Side-Chain Substitutions in a Minibinder for an AraC/XylS-Type Domain

The surface covered by this binder is largely nonpolar, formed by helices of the target together with a strand and loop near its C-terminus. The target is an HTH AraC/XylS-type domain-containing protein from Bacillota, possibly represented here by a single domain, and the binder is a helical miniprotein of 91 residues. All structures and binding effects below, however plausible, are computed and not measured.

Target sequence: MDWMQGMSNAIDFMEAYLLEPIDVDAIARQAGSSTFHFMRMFNMLTGFTVGEYIRNRRLTLAGSELALSDAKVIDVALKYGYETHESFTKAFRQFHGITPSAARKLSAPPKSIGKL

Starting binder sequence: SFDELWKKLTFGVKINLSEEEKKIIDKFLKELKKAGEKFFNSDRSEKELEKFKKEAEELKDKHIGKVSEKGKKKVEKLMDRMTKLFRSLLQ

Predicted structure:
């Protein structure tokens, strides 16, 4: 199916540019599709919007980095696209169920959403 | 291939569910995959889609009685997404 290959191309593009500002028009072009059609098919296929997928992937990787490295919470927040410690902590807690500080005490990531 | 499609369809279904619920839903998903594969590999007619919808509902009734409301919603959303996607694949 040509649209399945287009979807795979778009997913690969999202992962390659995960830390960049979200550009749904560029992502849809990787699928060979209009933005409207791509967004609809992505949601039908996965149950996520593109924004939800990217944010959840960023928070998963942030949790892993906090648990497995000595990186400062503020530096991880900035790396994963959060402007403030407070906004990162709120999103992180909502996603993982624990604070970034608590995640640093774990030997493994607290919550994981793998790539598609 | 249907396996690639299935991986994406089920990607987020078990997130934030208990281990007990995951086990119940895994049994359901194994059977639902077989039903979906039958449609996917058929002539993909409206008749075959209706067969899939009936089988999927029977599987839900068989397996999903003892999961939380959150788990039930995830299953129902998956089934709805599969029906919409399969309708877009009718030949």
């Amino acid at each position: 199916m040509d649209w399945m290959q287009g979807m795979s191309n778009a997913i690969d593009f999202m992962e390659a540019y995960l830390l960049e500002p979200i550009d749904v028009d560029a992502i849809a072009r990787q699928a060979g599709s209009s933005t409207f059609h791509f967004m609809r098919m992505f949601n039908m296929l996965t149950g996520f919007t593109v924004g939800e997928y990217i944010r959840n992937r960023r928070l998963t990787l942030a949790g892993s980095e906090l648990a497995l490295s000595d990186a400062k919470v503020i530096d991880v927040a900035l790396k994963y696209g959060y402007e403030t410690h407070e906004s990162f902590t709120k999103a992180f807690r909502q996603f993982h169920g624990i604070t970034p500080s608590a995640a640093r005490k774990l030997s493994a990531p607290p919550k994981s959403i793998g790539k598609l | 291939s249907f396996d690639e499609l299935w991986k994406k369809l089920t990607f987020g279904v078990k997130i934030n569910l208990s281990e007990e619920e995951k086990k119940i839903i895994d049994k359901f998903l194994k059977e639902l995959k077989k039903a979906g594969e039958k449609f996917f590999n058929s002539d993909r007619s409206e008749k075959e889609l209706e067969k899939f919808k009936k089988e999927a509902e029977e599987l839900k009734d068989k397996h999903i009685g003892k999961v939380s409301e959150k788990g039930k919603k995830k299953v129902e959303k998956l089934m709805d997404r599969m029906t919409k996607l399969f309708r877009s694949l009718l030949q």

Each candidate is compared with the parent, the best design so far. Substitutions are always in the binder.

The first candidate combines Phe11Lys and Ile15Ala in the loop after helix 1. Phe11 lies against target Phe48, Tyr53, Ile113, Gly114 and Leu116, while Ile15 rests on Ile113. The prediction for this pair is that binding is sharply down. Lys11 keeps only Gly114 and Leu116, and Ala15 makes no lasting contact. A flexible, charged chain is probably a poor replacement for a ring in this hydrophobic pocket.

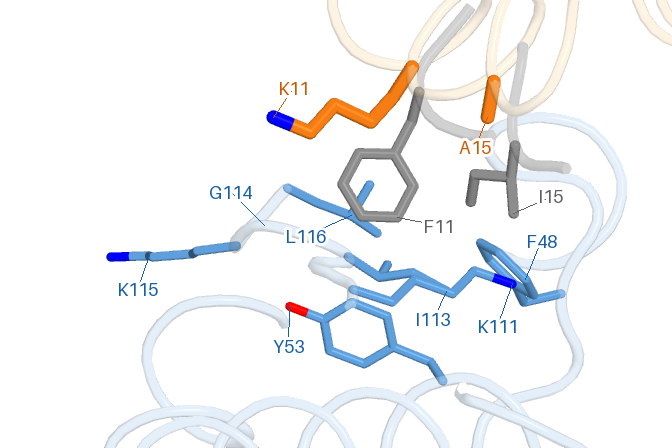
Phe11Lys and Ile15Ala near target Phe48, Tyr53 and Ile113, with old side chains gray, new ones orange and target residues blue. The close-ups each come from a single predicted structure, whose polar contacts are dashed; the text follows the consensus of the predictions, so the two can differ.

Next, Glu4Leu changes a helix 1 residue that only grazes target Met4, and Phe11Tyr adds a hydroxyl to the pocket ring. Predicted affinity is essentially unchanged, so the parent stays. Tyr11 preserves the packing and hydrogen-bonds to the backbone of target Gly114, without evident benefit. Leu4 still hardly reaches Met4.

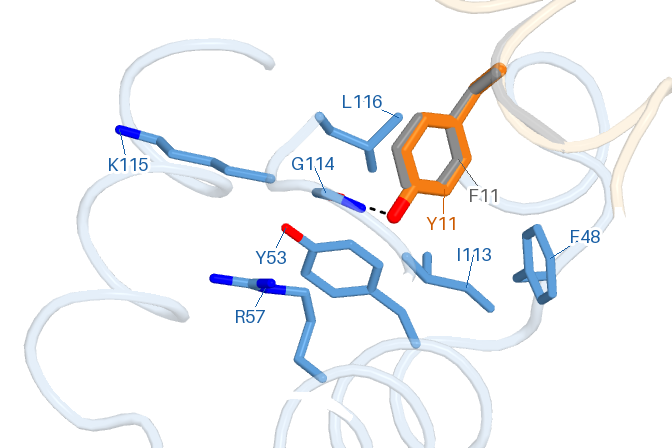
Phe11Tyr beside target Phe48, Tyr53 and Gly114.

Phe11Lys is then paired with Ile15Ser, again replacing the residues that share target Ile113. This variant is expected to bind far worse. Lys11 again misses target Phe48, Tyr53 and Ile113, and Ser15 finds no steady partner. The missing ring is a likely cause, although both lysine candidates also shorten residue 15.

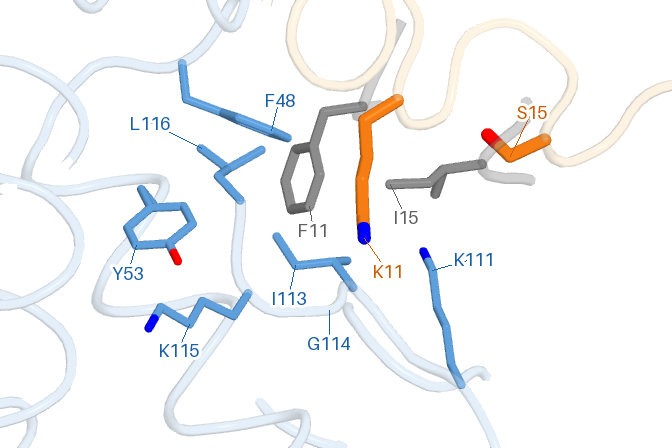
Phe11Lys and Ile15Ser near target Phe48, Tyr53, Lys111 and Ile113.

Phe11Trp enlarges the pocket ring, while Asn16Val replaces a loop residue that hydrogen-bonds to target Lys111. Together they should make binding weaker. Trp11 retains the pocket contacts and bonds to the Gly114 backbone, but Val16, lacking a polar side chain, merely brushes Lys111. Either the lost hydrogen bond or the larger ring could be responsible.

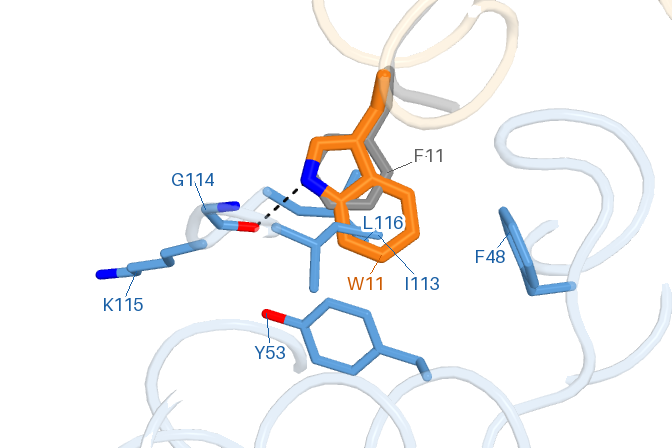
Phe11Trp among target Phe48, Tyr53, Ile113 and Leu116.

Another candidate carries Leu9Phe, Ile15His and Phe40Tyr. The original residues, in helix 1, the loop and helix 2, touch target Leu45, Ile113 and Met1, respectively. In the modelled complex the combination is roughly neutral for affinity, and it is not kept. Phe9 stays on Leu45, while His15 and Tyr40 only skim target Ser112 and Met4. New contacts from binder Arg81 to target Thr46 and binder Leu85 to target Met41 may offset the lost packing.

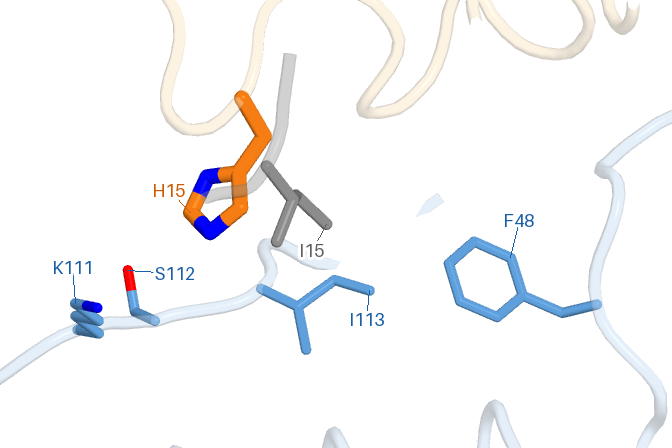
Ile15His beside target Lys111, Ser112 and Ile113.

Phe11Ala, Asn16Asp and Phe40Leu alter the pocket ring, the partner of target Lys111 and the contact with target Met1. The computed call is a steep fall in binding. No reliable bound arrangement emerges, so new contacts cannot be assigned. Alanine would leave the pocket mostly empty, which may suffice to explain the loss.

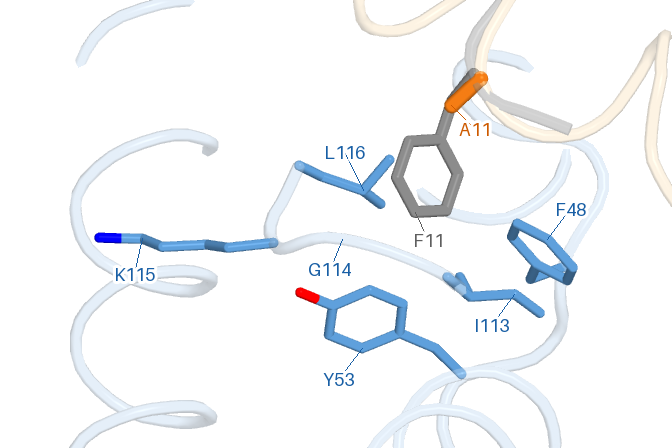
Phe11Ala with target Phe48, Tyr53, Ile113 and Leu116.

Leu5Tyr, Phe40Val and Lys84Trp come next. Leu5, in helix 1, nestles against target Trp3, Met4 and Leu45; Phe40 meets Met1; and Lys84, in helix 4, lies along Met44. Predicted affinity is greatly reduced, and the binder's placement is uncertain. The large new rings may crowd the target helices, but no single substitution can be blamed.

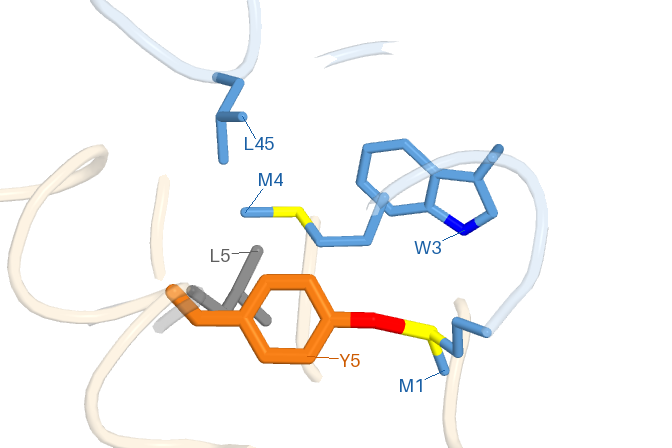
Leu5Tyr near target Trp3, Met4 and Leu45.

Arg81Ile and Leu89Asp both fall in helix 4. Arg81 hydrogen-bonds to the backbone of target Met44 and Leu45 and lies against Met44 and Gly47, while Leu89 covers target Met1 and Trp3. The variant probably binds much worse, and the prediction settles on no convincing complex. Isoleucine cannot supply arginine's hydrogen bonds, and aspartate would bring charge to a nonpolar patch.

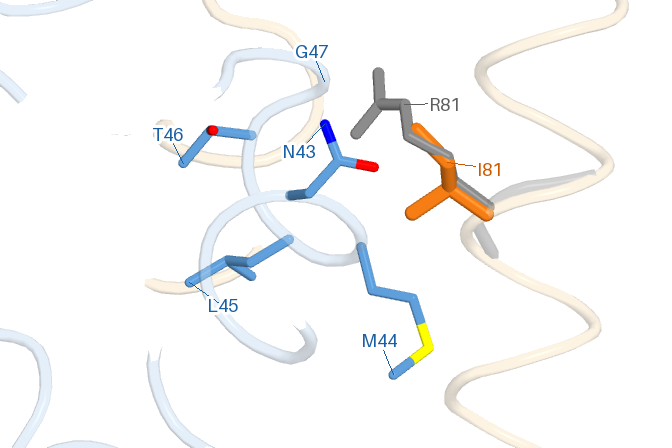
Arg81Ile, laid onto the earlier design's pose, beside target Met44, Leu45 and Gly47.

Leu9Trp, Asn16Glu and Arg81Leu change the packing on target Leu45, the bond to Lys111 and the bonds to the Met44 and Leu45 backbone. These substitutions should weaken binding greatly. With no dependable model of the complex, the cause is uncertain, though leucine also lacks arginine's hydrogen-bond donors.

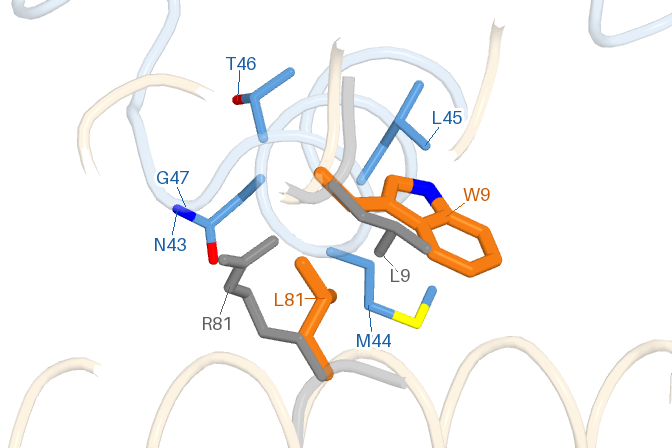
Arg81Leu and Leu9Trp, laid onto the earlier design's pose, near target Met44, Leu45 and Thr46.

Arg81Val is then combined with Leu85Asn, which replaces a helix 4 contact with target Trp3. The pair is predicted to be strongly affinity-reducing, and no clear binding mode appears. Valine presumably cannot reproduce arginine's reach or bonding, while asparagine offers a polar amide where leucine offered hydrocarbon.

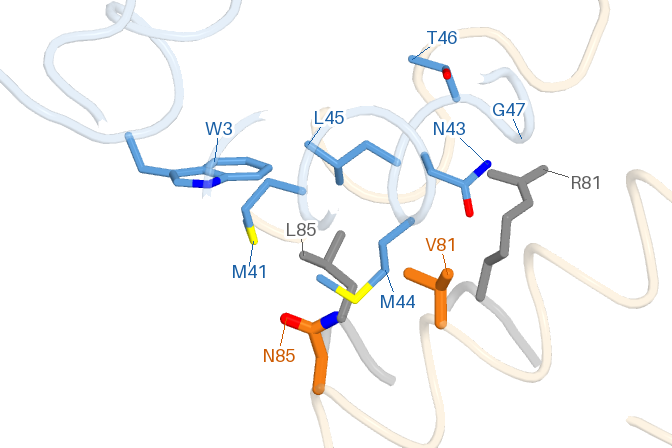
Arg81Val and Leu85Asn near target Trp3, Met44 and Leu45.

Phe11Lys returns to the pocket with Leu78Ala, at a helix 4 position that has no persistent target contact. The forecast is that binding is far down, with the binder's position unresolved. Ile15 is intact this time, which strengthens the case against Lys11, although shortening Leu78 might also disturb the binder's own fold.

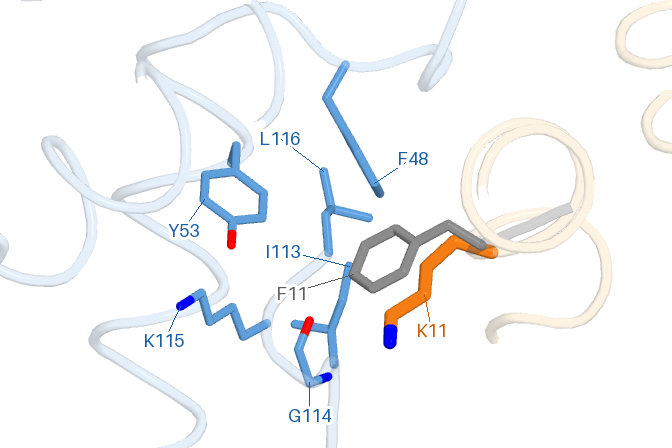
Phe11Lys with target Phe48, Tyr53, Gly114 and Leu116.

Leu9Phe and Leu85Tyr put rings in place of the leucines touching target Leu45 and Trp3. Computed affinity is reduced. Phe9 holds Leu45, but Tyr85 lies on Met41 instead of Trp3. Binder Leu5 loses target Met4, Phe40 loses Met1, and Arg81 loses its bond to Met44. Since Phe9 was tolerated earlier, the bulkier Tyr85 is the likelier source of disruption.

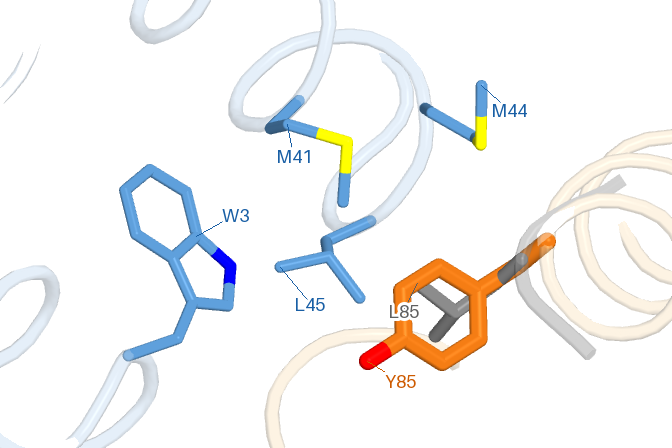
Leu85Tyr among target Trp3, Met41, Met44 and Leu45.

Phe11Trp, Phe40Trp and Arg81Thr enlarge the rings in the pocket and at target Met1, and shorten the side chain bonded to the target backbone. The variant is likely to bind far worse, and it yields no trustworthy complex. Every candidate lacking Arg81 has behaved this way, suggesting that arginine matters, though it is never replaced alone.

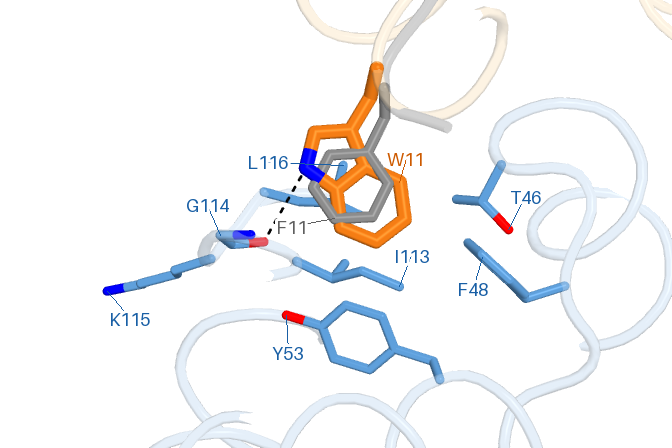
Phe11Trp near target Phe48, Tyr53 and Ile113.

The next candidate joins Lys8Leu with Leu9Phe and Ile15His. Lys8, in helix 1, lies against target Ile11 and Leu45; Leu9 touches Leu45 and Ile15 touches Ile113. Adding these substitutions should make binding tighter, and the candidate becomes the parent. Leu8 contacts target Leu45 and Leu116, Phe9 remains on Leu45, and His15 meets Phe95, Ser112 and Ile113. Binder Leu85 gains Leu45, although Arg81 gives up its Met44 bond and Leu89 leaves Trp3.

Phe9 and His15 were neutral alongside Tyr40, so Leu8 plausibly helps by replacing a charge among nonpolar neighbors. The two candidates also differ at position 40, however, so the credit is uncertain.

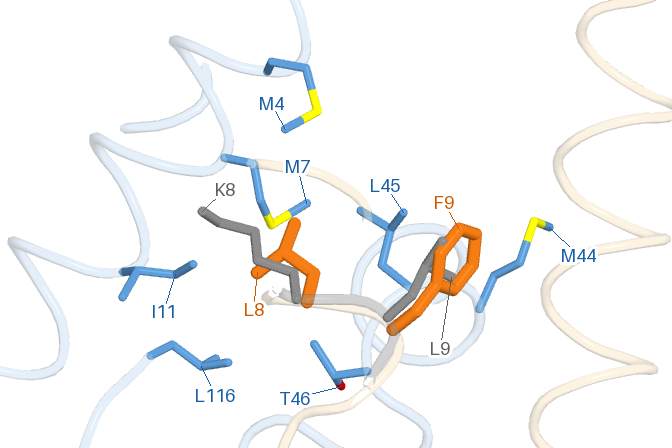
Lys8Leu and Leu9Phe near target Ile11, Leu45 and Leu116.

The new parent receives Leu5Met, Leu8Ile and Phe40Leu. Here Leu5 touches target Trp3 and Met4, Leu8 spans Leu45 and Leu116, and Phe40 touches Met1. In the modelled complex, this combination lowers affinity greatly. Met5 keeps its partners, but Ile8 loses Leu116 and Leu40 has no stable contact. Binder Leu85 also leaves target Met44 and Leu45, while Arg81 regains its Met44 bond. All these residues remain hydrophobic, so shape and reach probably matter too.

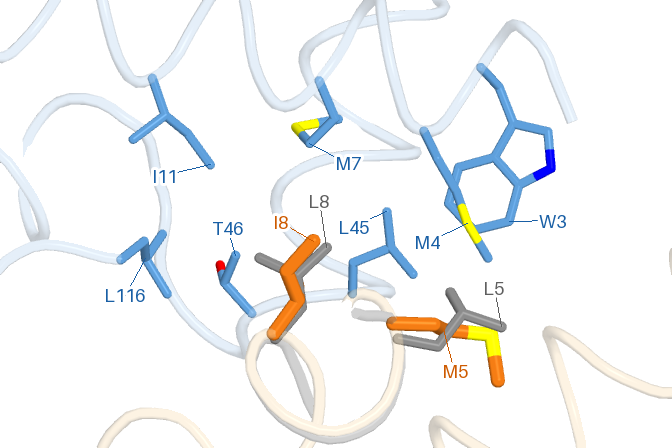
Leu8Ile and Leu5Met near target Trp3, Met4, Leu45 and Leu116.

From the same parent come Glu4Tyr and His15Leu. Glu4 scarcely meets target Met4, whereas His15 lies against Phe95, Ser112 and Ile113. The predicted call is that binding is up, and both substitutions are kept. Tyr4 packs against target Met4 and Ser8 and hydrogen-bonds to the Ser8 backbone. Leu15 shifts to Lys111, and binder Phe40 gains Met4. Tyrosine seems to reach a surface that glutamate and leucine did not, but its contribution cannot be separated from that of Leu15.

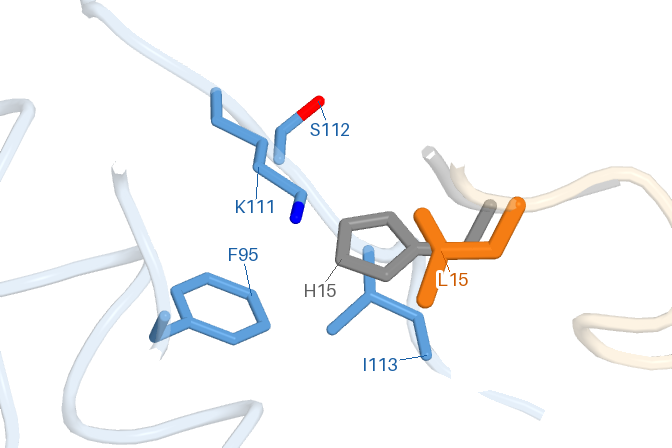
His15Leu near target Phe95, Lys111, Ser112 and Ile113.

This last candidate is the best overall, with a confidently modelled interface and better predicted binding than the starting design. It carries Glu4Tyr, Lys8Leu, Leu9Phe and Ile15Leu.

Final binder sequence: SFDYLWKLFTFGVKLNLSEEEKKIIDKFLKELKKAGEKFFNSDRSEKELEKFKKEAEELKDKHIGKVSEKGKKKVEKLMDRMTKLFRSLLQ

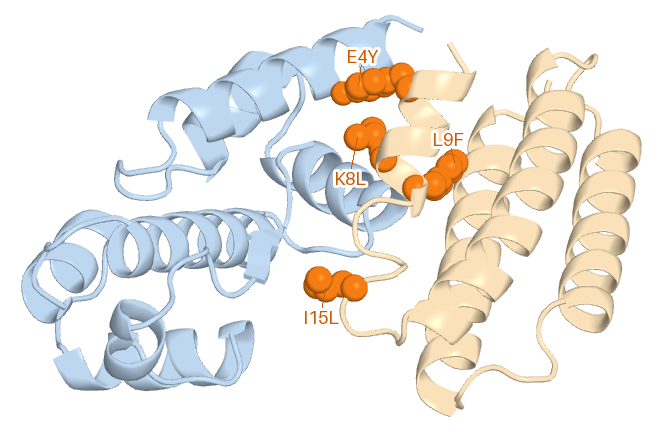
The whole final complex, with the target pale blue, the binder pale orange and side chains that differ from the start as orange spheres.

For this target, the predictions favor an aromatic ring at binder position 11, in the pocket formed by target Phe48, Tyr53, Ile113, Gly114 and Leu116. Phenylalanine serves, and tyrosine appears tolerated. They also favor Arg81 bonded to the target Leu45 backbone, with binder Leu8, Phe9 and Leu85 packed around that same target residue. Binder Leu5 and Phe40 cover the target's N-terminal helix, and Lys84 lies on Met44. At the edges, the favored design has Tyr4 reaching target Ser8, and Leu15 and a hydrogen-bonding Asn16 at target Lys111.

The predictions argue against lysine or alanine at position 11, shorter replacements for Arg81, small side chains at 15, and asparagine or tyrosine at 85. Aliphatic residues at 40, isoleucine at 8 and aspartate at 89 are also suspect. Because every candidate combines substitutions, each of these preferences remains an inference.